Biochemist: What surface does the binder cover on this bacterial blue (type 1) copper domain-containing protein? Here are the sequences.

Target: MAHAHGDAHGKPAGPVVKEQKPWGIAAEPRQARRTIEILMTDDMKLSPNHLDVREGETLRLRAINKGKVMHEIVIGTSAELAEHAEMMKKFPNMEHEEPYMAHVPPGKQGDIVWTFNRPGDFEFACLIAGHFEAGMRGTIRVTPRA

Starting binder: NEEREERLRERLRDLAMLYRYFMRKLRALLRGFREQAREGGPTPELIRQFIRRFRRMLRNYVELVLQVLREMAADQ

Structure prediction before any mutation:
């Protein structure tokens, strides 16, 4: 049984809710073939800020907050992330919990386990107001299988 | 007054924004459901997951709309 969440506190145990997104679909932790650690710092940087992925690959993205403020990783297309960031500024109490997100308090970590089953160019970002505008984002290239 | 009118226009824009966002999210949900159903059939589990996600999405939309409507009433 696997969970995805932004802190050490568990959510109710249950199957991962799966919805096919343009950038892929949620996966069970045991399906991950490799783990990429993404360090998040208060100077609004994500490291690494570019991921190369093969179509069909399942990754564990481990977001590690090295700073003293809240950060997050949200996967999406460039357009969807920009729209979502604007929605959050307008409606800060809007529900913001999805399997392609990790909300990470200072000094903590969180995992996103994701299958990139669609080729293309996508992004990951922190959508917290101010952080997104400061460029706290990275890119994902999903290369088609030959 | 002019300030009251401007707040009303802003609230109406908020409702339109919420509607467009919700409709885009709903279309994405339906597209994903169709893809999954074609690949593995509309299993009872897939249908239950779709219903859960749709109900959650609808609840979230309604809550935000009600928030805007309450703010609009308070602006009077």
């Amino acid at each position: 049984m696997a969970h995805a969440h932004g802190d050490a506190h568990g959510k109710p145990a249950g199957p991962v809710v799966k919805e096919q997104k343009p950038w892929g679909i949620a996966a069970e932790p045991r399906q991950a073939r490799r783990t990429i650690e993404i360090l998040m710092t208060d100077d609004m940087k994500l490291s690494p800020n570019h991921l190369d992925v093969r179509e069909g690959e399942t990754l564990r993205l481990r977001a590690i907050n090295k700073g003293k403020v809240m950060h997050e990783i949200v996967i999406g297309t460039s357009a969807e992330l920009a729209e979502h960031a604007e929605m959050m500024k307008k409606f800060p109490n809007m529900e913001h919990e999805e399997p392609y997100m990790a909300h990470v308090p200072p000094g903590k970590q969180g995992d996103i386990v994701w299958t990139f089953n669609r080729p293309g160019d996508f992004e990951f970002a922190c959508l917290i107001a101010g952080h997104f505008e400061a460029g706290m984002r990275g890119t994902i290239r999903v290369t088609p299988r030959a | 007054n002019e300030e009251r009118e401007e707040r009303l226009r802003e609230r109406l824009r908020d409702l339109a924004m919420l509607y467009r966002y919700f409709m885009r999210k709903l279309r994405a949900l339906l597209r994903g459901f169709r893809e999954q159903a074609r690949e593995g059939g509309p299993t009872p589990e897939l249908i239950r997951q779709f219903i859960r996600r749709f109900r959650r999405m609808l609840r979230n939309y309604v809550e935000l709309v009600l928030q805007v409507l309450r703010e609009m009433a308070a602006d009077q």

Structural biologist: The binder's two helices lie across a helical stretch of the target and nearby loops. Target Met87, Phe91 and Met94 form a hydrophobic patch, bordered by charged residues including Glu83, Lys90 and Glu95, with Glu19 and Arg118 in other loops. Every structure and outcome here is computed, and no affinity is measured.

Biochemist: The first trial is L18I, in the binder's first helix.

Structural biologist: Leu18 rests against target Phe91. Predicted affinity is higher with isoleucine, so this becomes the current lead. Ile18 keeps that contact, and its branching may suit the ring better. Elsewhere, binder Tyr21, Gln36 and Glu39 gain contacts with target Met94, Gln20 and Arg118 respectively, while Lys25 loses a hydrogen bond.

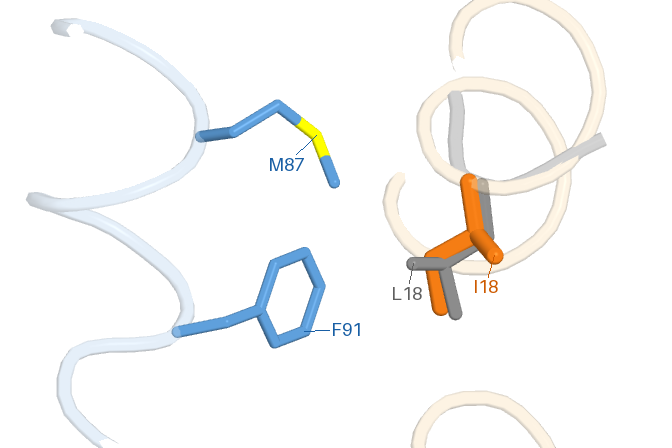
L18I beside target Met87 and Phe91, with the old side chain gray, the new one orange and target residues blue. Throughout, dashed lines are the polar contacts of just the one model drawn; the text follows the consensus of the predictions, so the two can differ.

Biochemist: What about the same exchange in the second helix, L64I?

Structural biologist: Leu64 touches target Phe91 and Met94. The substitution is computed to be unfavorable. Ile64 reaches both, but binder Asn60 loses its hydrogen bond to target Glu95, so the altered shape may disturb neighboring contacts.

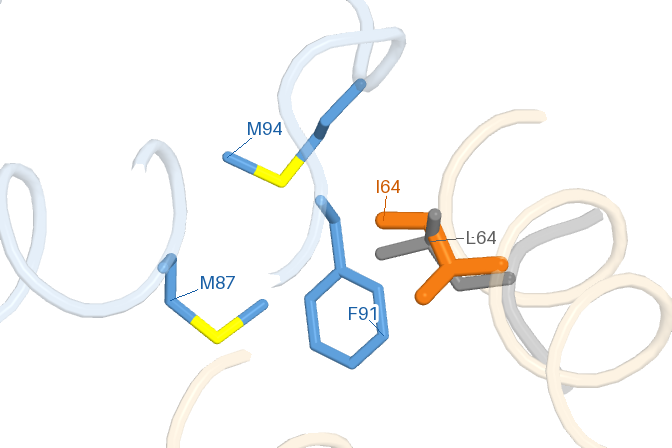
L64I with target Met87, Phe91 and Met94.

Biochemist: And E10Y?

Structural biologist: Binder Glu10 forms a salt bridge with target Lys90. Predicted affinity is essentially unchanged, and the lead stays. Tyr10 hydrogen-bonds to the lysine instead, perhaps an even trade.

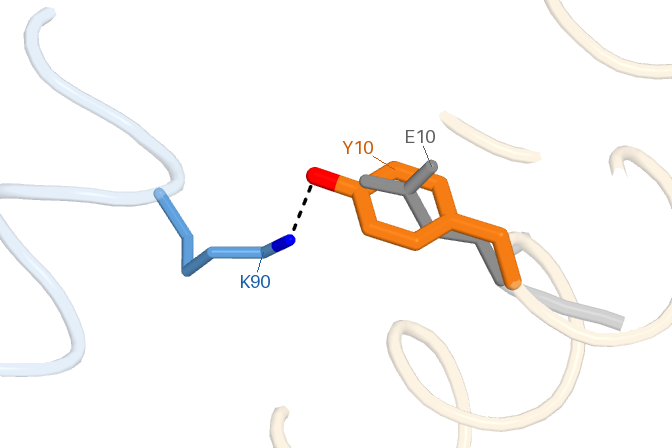
E10Y with target Lys90.

Biochemist: How does M17F/Q36S/Q49D/L64R fare?

Structural biologist: On the target, Met17 contacts Glu86, Met87 and Lys90; Gln36 hydrogen-bonds to the Gln20 backbone; Gln49 grazes Val16 and Lys18; and Leu64 covers Phe91 and Met94. Predicted affinity is far lower. The binder cannot be placed reliably, so there are no new contacts to interpret. Arginine on the hydrophobic patch is a suspect, but no substitution is isolated.

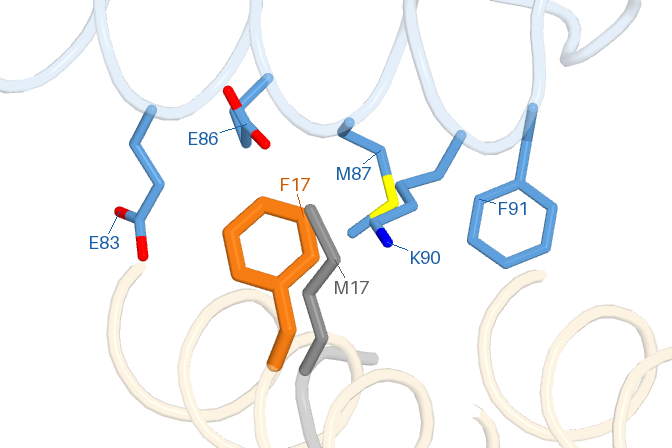
M17F with target Glu83, Glu86, Met87, Lys90 and Phe91.

Biochemist: What does E35W do?

Structural biologist: Binder Glu35 pairs with target Arg118. The change is computed to be about neutral and is not kept. Trp35 leans on target Gln20, which may offset losing the Arg118 salt bridges from both Glu35 and binder Glu39.

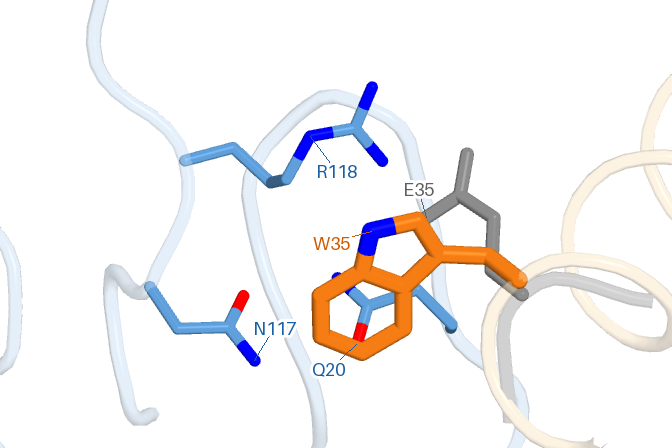
E35W with target Gln20, Asn117 and Arg118.

Biochemist: Back at binder position 10, what about E10Q?

Structural biologist: This again replaces the glutamate paired with target Lys90. Predicted affinity hardly moves. Gln10 only brushes the lysine, suggesting that this salt bridge contributes little.

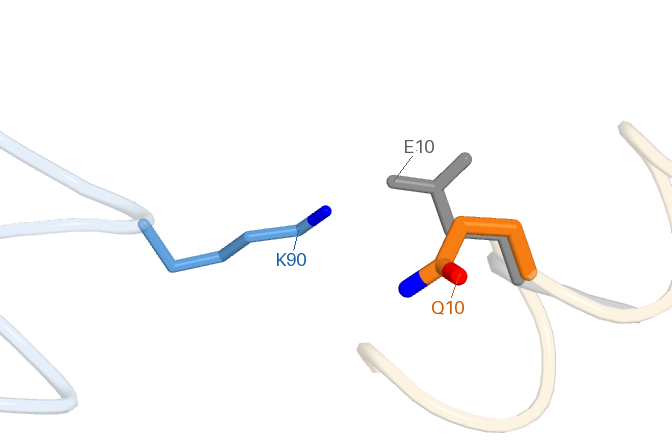
E10Q with target Lys90.

Biochemist: Next is L29S, in the first helix.

Structural biologist: Leu29 lies against target Glu19. Serine is computed to be favorable and joins the current lead. It hydrogen-bonds to Glu19, and binder Gln36 gains a hydrogen bond to the target's Lys18 backbone. A small hydroxyl probably suits that carboxylate better than a greasy side chain does.

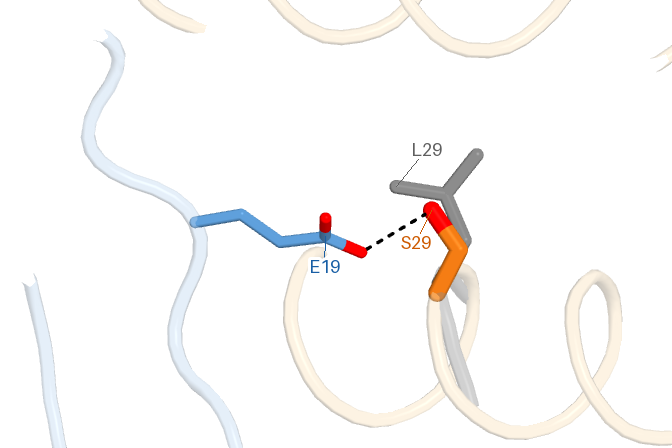
L29S with target Glu19.

Biochemist: And N60M, in the second?

Structural biologist: Asn60 touches and hydrogen-bonds to target Glu95. Predicted affinity stays about level, so asparagine remains. Met60 keeps the contact without the hydrogen bond. Losing that bond is therefore unlikely to explain the L64I result by itself.

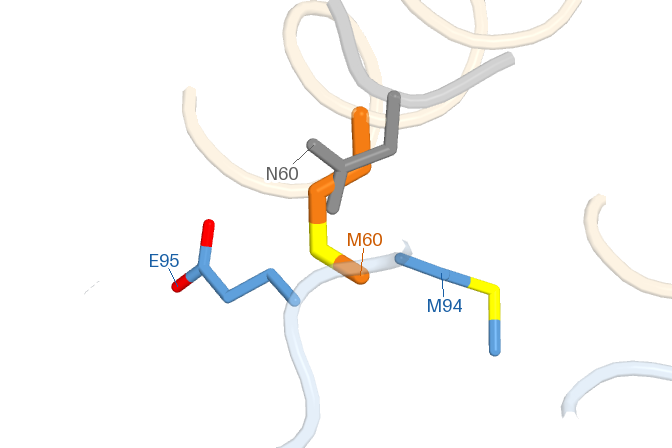
N60M with target Met94 and Glu95.

Biochemist: What happens with D14N?

Structural biologist: Binder Asp14 makes a salt bridge with target Lys90 and touches Phe91. The computed effect is negligible, and the lead stands. Asn14 gives up the bridge but still meets the ring, so size may matter more than charge here.

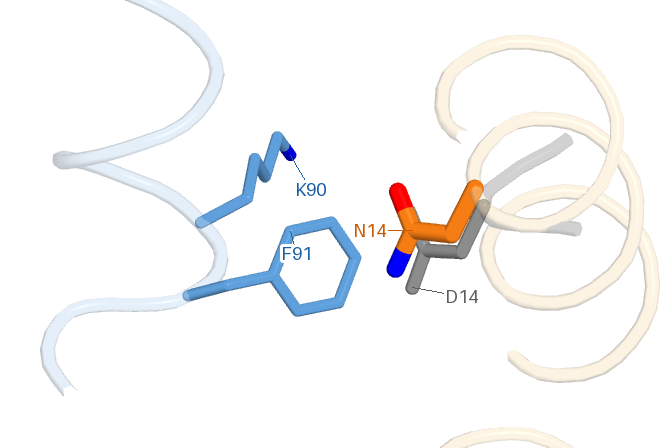
D14N with target Lys90 and Phe91.

Biochemist: Now take I18L/K25Q/S29L/Q49R.

Structural biologist: Ile18 contacts target Phe91 and Ser29 hydrogen-bonds to Glu19, while Lys25 skims target Glu98 and Gln49 skims Val16 and Lys18. The set is computed to be strongly unfavorable. The leucines regain their starting contacts, Gln25 has no stable partner, and Arg49 bonds to the target's Lys18 backbone. Binder Arg53 shifts toward target Glu98, and Arg59 loses its bridge to Glu95. Undoing both earlier gains probably contributes, though the effects cannot be separated.

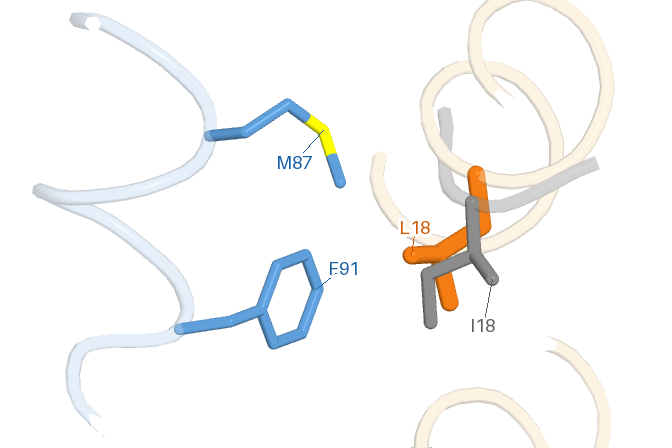
I18L with target Met87 and Phe91.

Biochemist: And F22I/E35Q/Q49A/R59L?

Structural biologist: Phe22 lightly touches target Met87 and Met94, and Gln49 does likewise with Val16 and Lys18. Glu35 and Arg59 pair with target Arg118 and Glu95. Predicted affinity is much lower. Ala49 grazes target Pro15, Val16 and Val17, while the other replacements find no lasting partner. Binder Asp14 also leaves target Phe91, and Tyr21 loses packing with Glu83. The lost salt bridges and this rearrangement may add up.

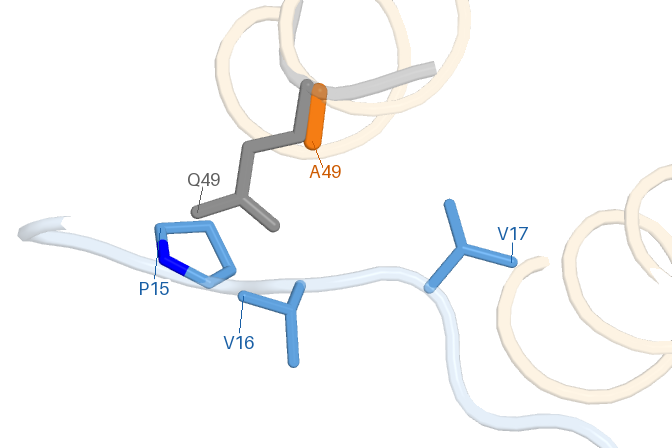
Q49A with target Pro15, Val16 and Val17, the old binder overlaid on the new pose.

Biochemist: What does I18L do alone?

Structural biologist: Ile18 sits against target Phe91. With leucine, predicted affinity is lower. Leu18 still touches the ring, so the contacts offer no explanation, but the preference for isoleucine now holds in both directions.

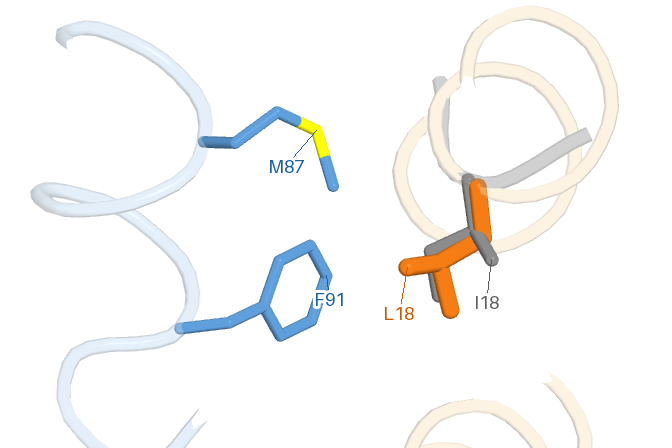
I18L with target Met87 and Phe91.

Biochemist: Next door on the binder, M17E?

Structural biologist: Met17 lies across target Glu86, Met87 and Lys90. Glutamate is computed to be unfavorable. It keeps the Met87 contact and bridges to Lys90, but binder Glu10 loses its own bridge, and Val68 leaves target Phe91. A negative charge may sit poorly so near target Glu86 and the hydrophobic patch.

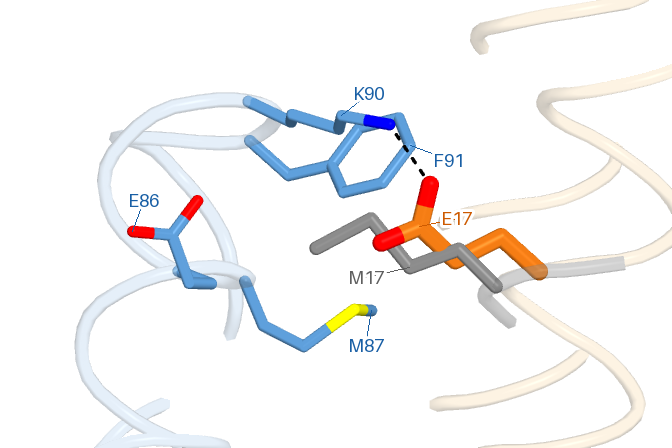
M17E with target Glu86, Met87, Lys90 and Phe91.

Biochemist: How about D14Y?

Structural biologist: Asp14 engages target Lys90 and Phe91. This trial gives lower predicted affinity. Tyr14 rests on Lys90 but misses Phe91, and the salt bridges from binder Glu10 and Arg59 disappear. Since asparagine is tolerated, bulk is a likelier cause than lost charge.

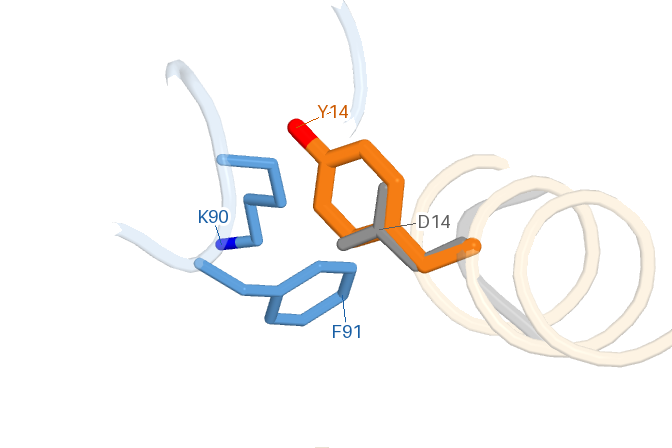
D14Y with target Lys90 and Phe91.

Biochemist: What of M17A/K25L/A28I/R31Y, all in the first helix?

Structural biologist: Met17 contacts target Glu86, Met87 and Lys90. Lys25 and Ala28 just reach target Glu98 and Glu80 respectively, and Arg31 has no regular partner. Predicted affinity is higher, making this the current lead. Ile28 meets target Trp23, while Tyr31 lies against target Lys21 and Pro22 and hydrogen-bonds to Arg118. Ala17 makes only light contact, and Leu25 none that persists. Binder Tyr21 and Arg24 gain contacts along the target helix, although Ser29 loses its hydrogen bond. New loop packing and a closer fit of the helices could both help, but the credit belongs to the set.

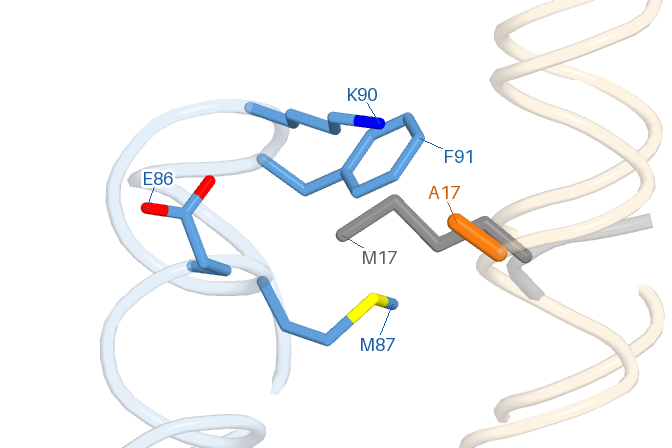
M17A with target Glu86, Met87, Lys90 and Phe91.

Biochemist: Toward the binder's C-terminus, V68N?

Structural biologist: Val68 touches target Phe91. Predicted affinity is about the same, so valine stays. Asn68 makes no consistent contact, suggesting that this position is peripheral to the patch.

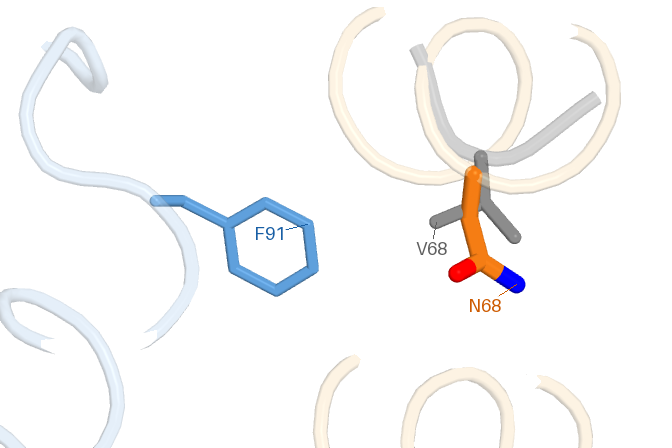
V68N with target Phe91.

Biochemist: And Y21K?

Structural biologist: Binder Tyr21 contacts target Glu83, His84, Met87 and Met94, with a hydrogen bond to His84 and a backbone-mediated one to Glu83. Lysine is computed to be highly unfavorable, and the binder adopts a different pose. Its Lys21 still reaches His84 and Met94 but misses Glu83 and Met87. A flexible, charged chain probably cannot replace the ring's broad surface.

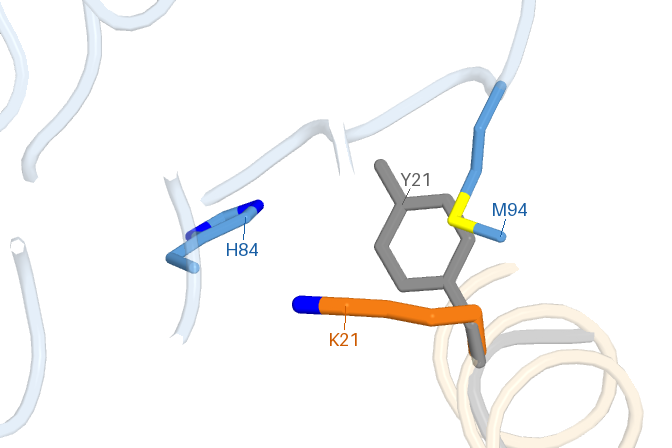
Y21K with target His84 and Met94, the old binder overlaid on the new pose.

Biochemist: What about I18L/L26F/Y31R/E71Q?

Structural biologist: Ile18 touches target Phe91, and Tyr31 engages target Lys21, Pro22 and Arg118. Leu26 and Glu71 lack regular partners. Together, the substitutions lower predicted affinity. Leu18 keeps its contact, the other new residues make none that last, and binder Tyr21 loses its hydrogen bond to target His84. I18L is already unfavorable alone, so the share due to Y31R is unclear.

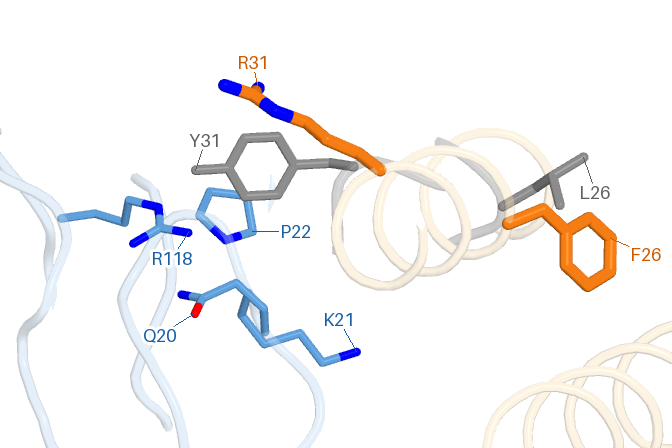
Y31R and L26F with target Gln20, Lys21, Pro22 and Arg118.

Biochemist: And Y31T by itself?

Structural biologist: Tyr31 spans target Lys21, Pro22 and Arg118. Threonine is computed to be unfavorable. It holds none of these contacts, and binder Glu39 loses its bridge to Arg118, although Ile28 picks up target Pro22. Tyrosine's reach and ring surface seem to matter, since the shorter hydroxyl-bearing side chain does not replace it.

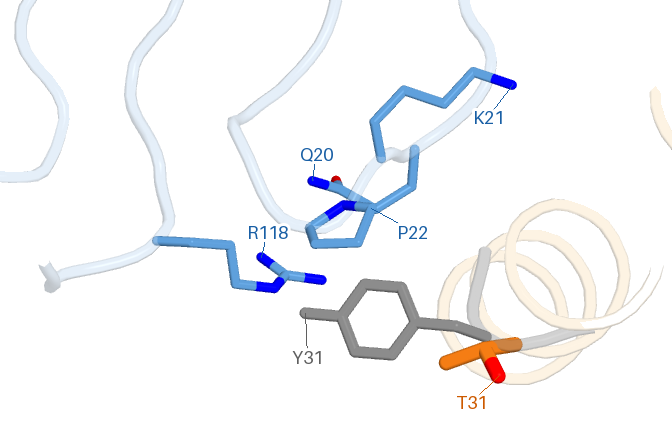
Y31T with target Gln20, Lys21, Pro22 and Arg118.

Biochemist: Which design comes out best overall?

Structural biologist: The one carrying M17A/L18I/K25L/A28I/L29S/R31Y. Its predicted affinity is far higher than the starting binder's, and its interface is modelled with confidence.

Final binder: NEEREERLRERLRDLAAIYRYFMRLLRISLYGFREQAREGGPTPELIRQFIRRFRRMLRNYVELVLQVLREMAADQ

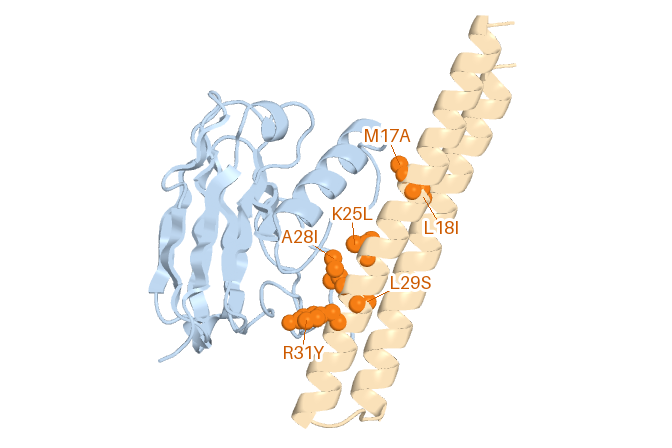
The final complex, with the target pale blue, the binder pale orange and side chains that differ from the start as orange spheres.

Biochemist: So what does this target want from a binder?

Structural biologist: The predictions favor a well-fitted cover for target Met87, Phe91 and Met94: tyrosine at binder position 21, which also bonds to target His84, isoleucine at 18 and leucine at 64. At the loops, they favor tyrosine at 31, reaching target Pro22 and Arg118, and serine over leucine at 29. Ala17, Leu25 and Ile28 are supported only as part of a set.

Around this core, binder arginines face target Glu83, Glu95 and Glu98, and binder glutamates face Arg118. Some polar contacts appear negotiable, since binder positions 10, 35 and 60 tolerate the single substitutions tried, as does peripheral position 68, and 14 accepts asparagine. The predictions argue against tyrosine at 14, glutamate at 17, lysine at 21, threonine at 31, and interchanging leucine and isoleucine at 18 or 64.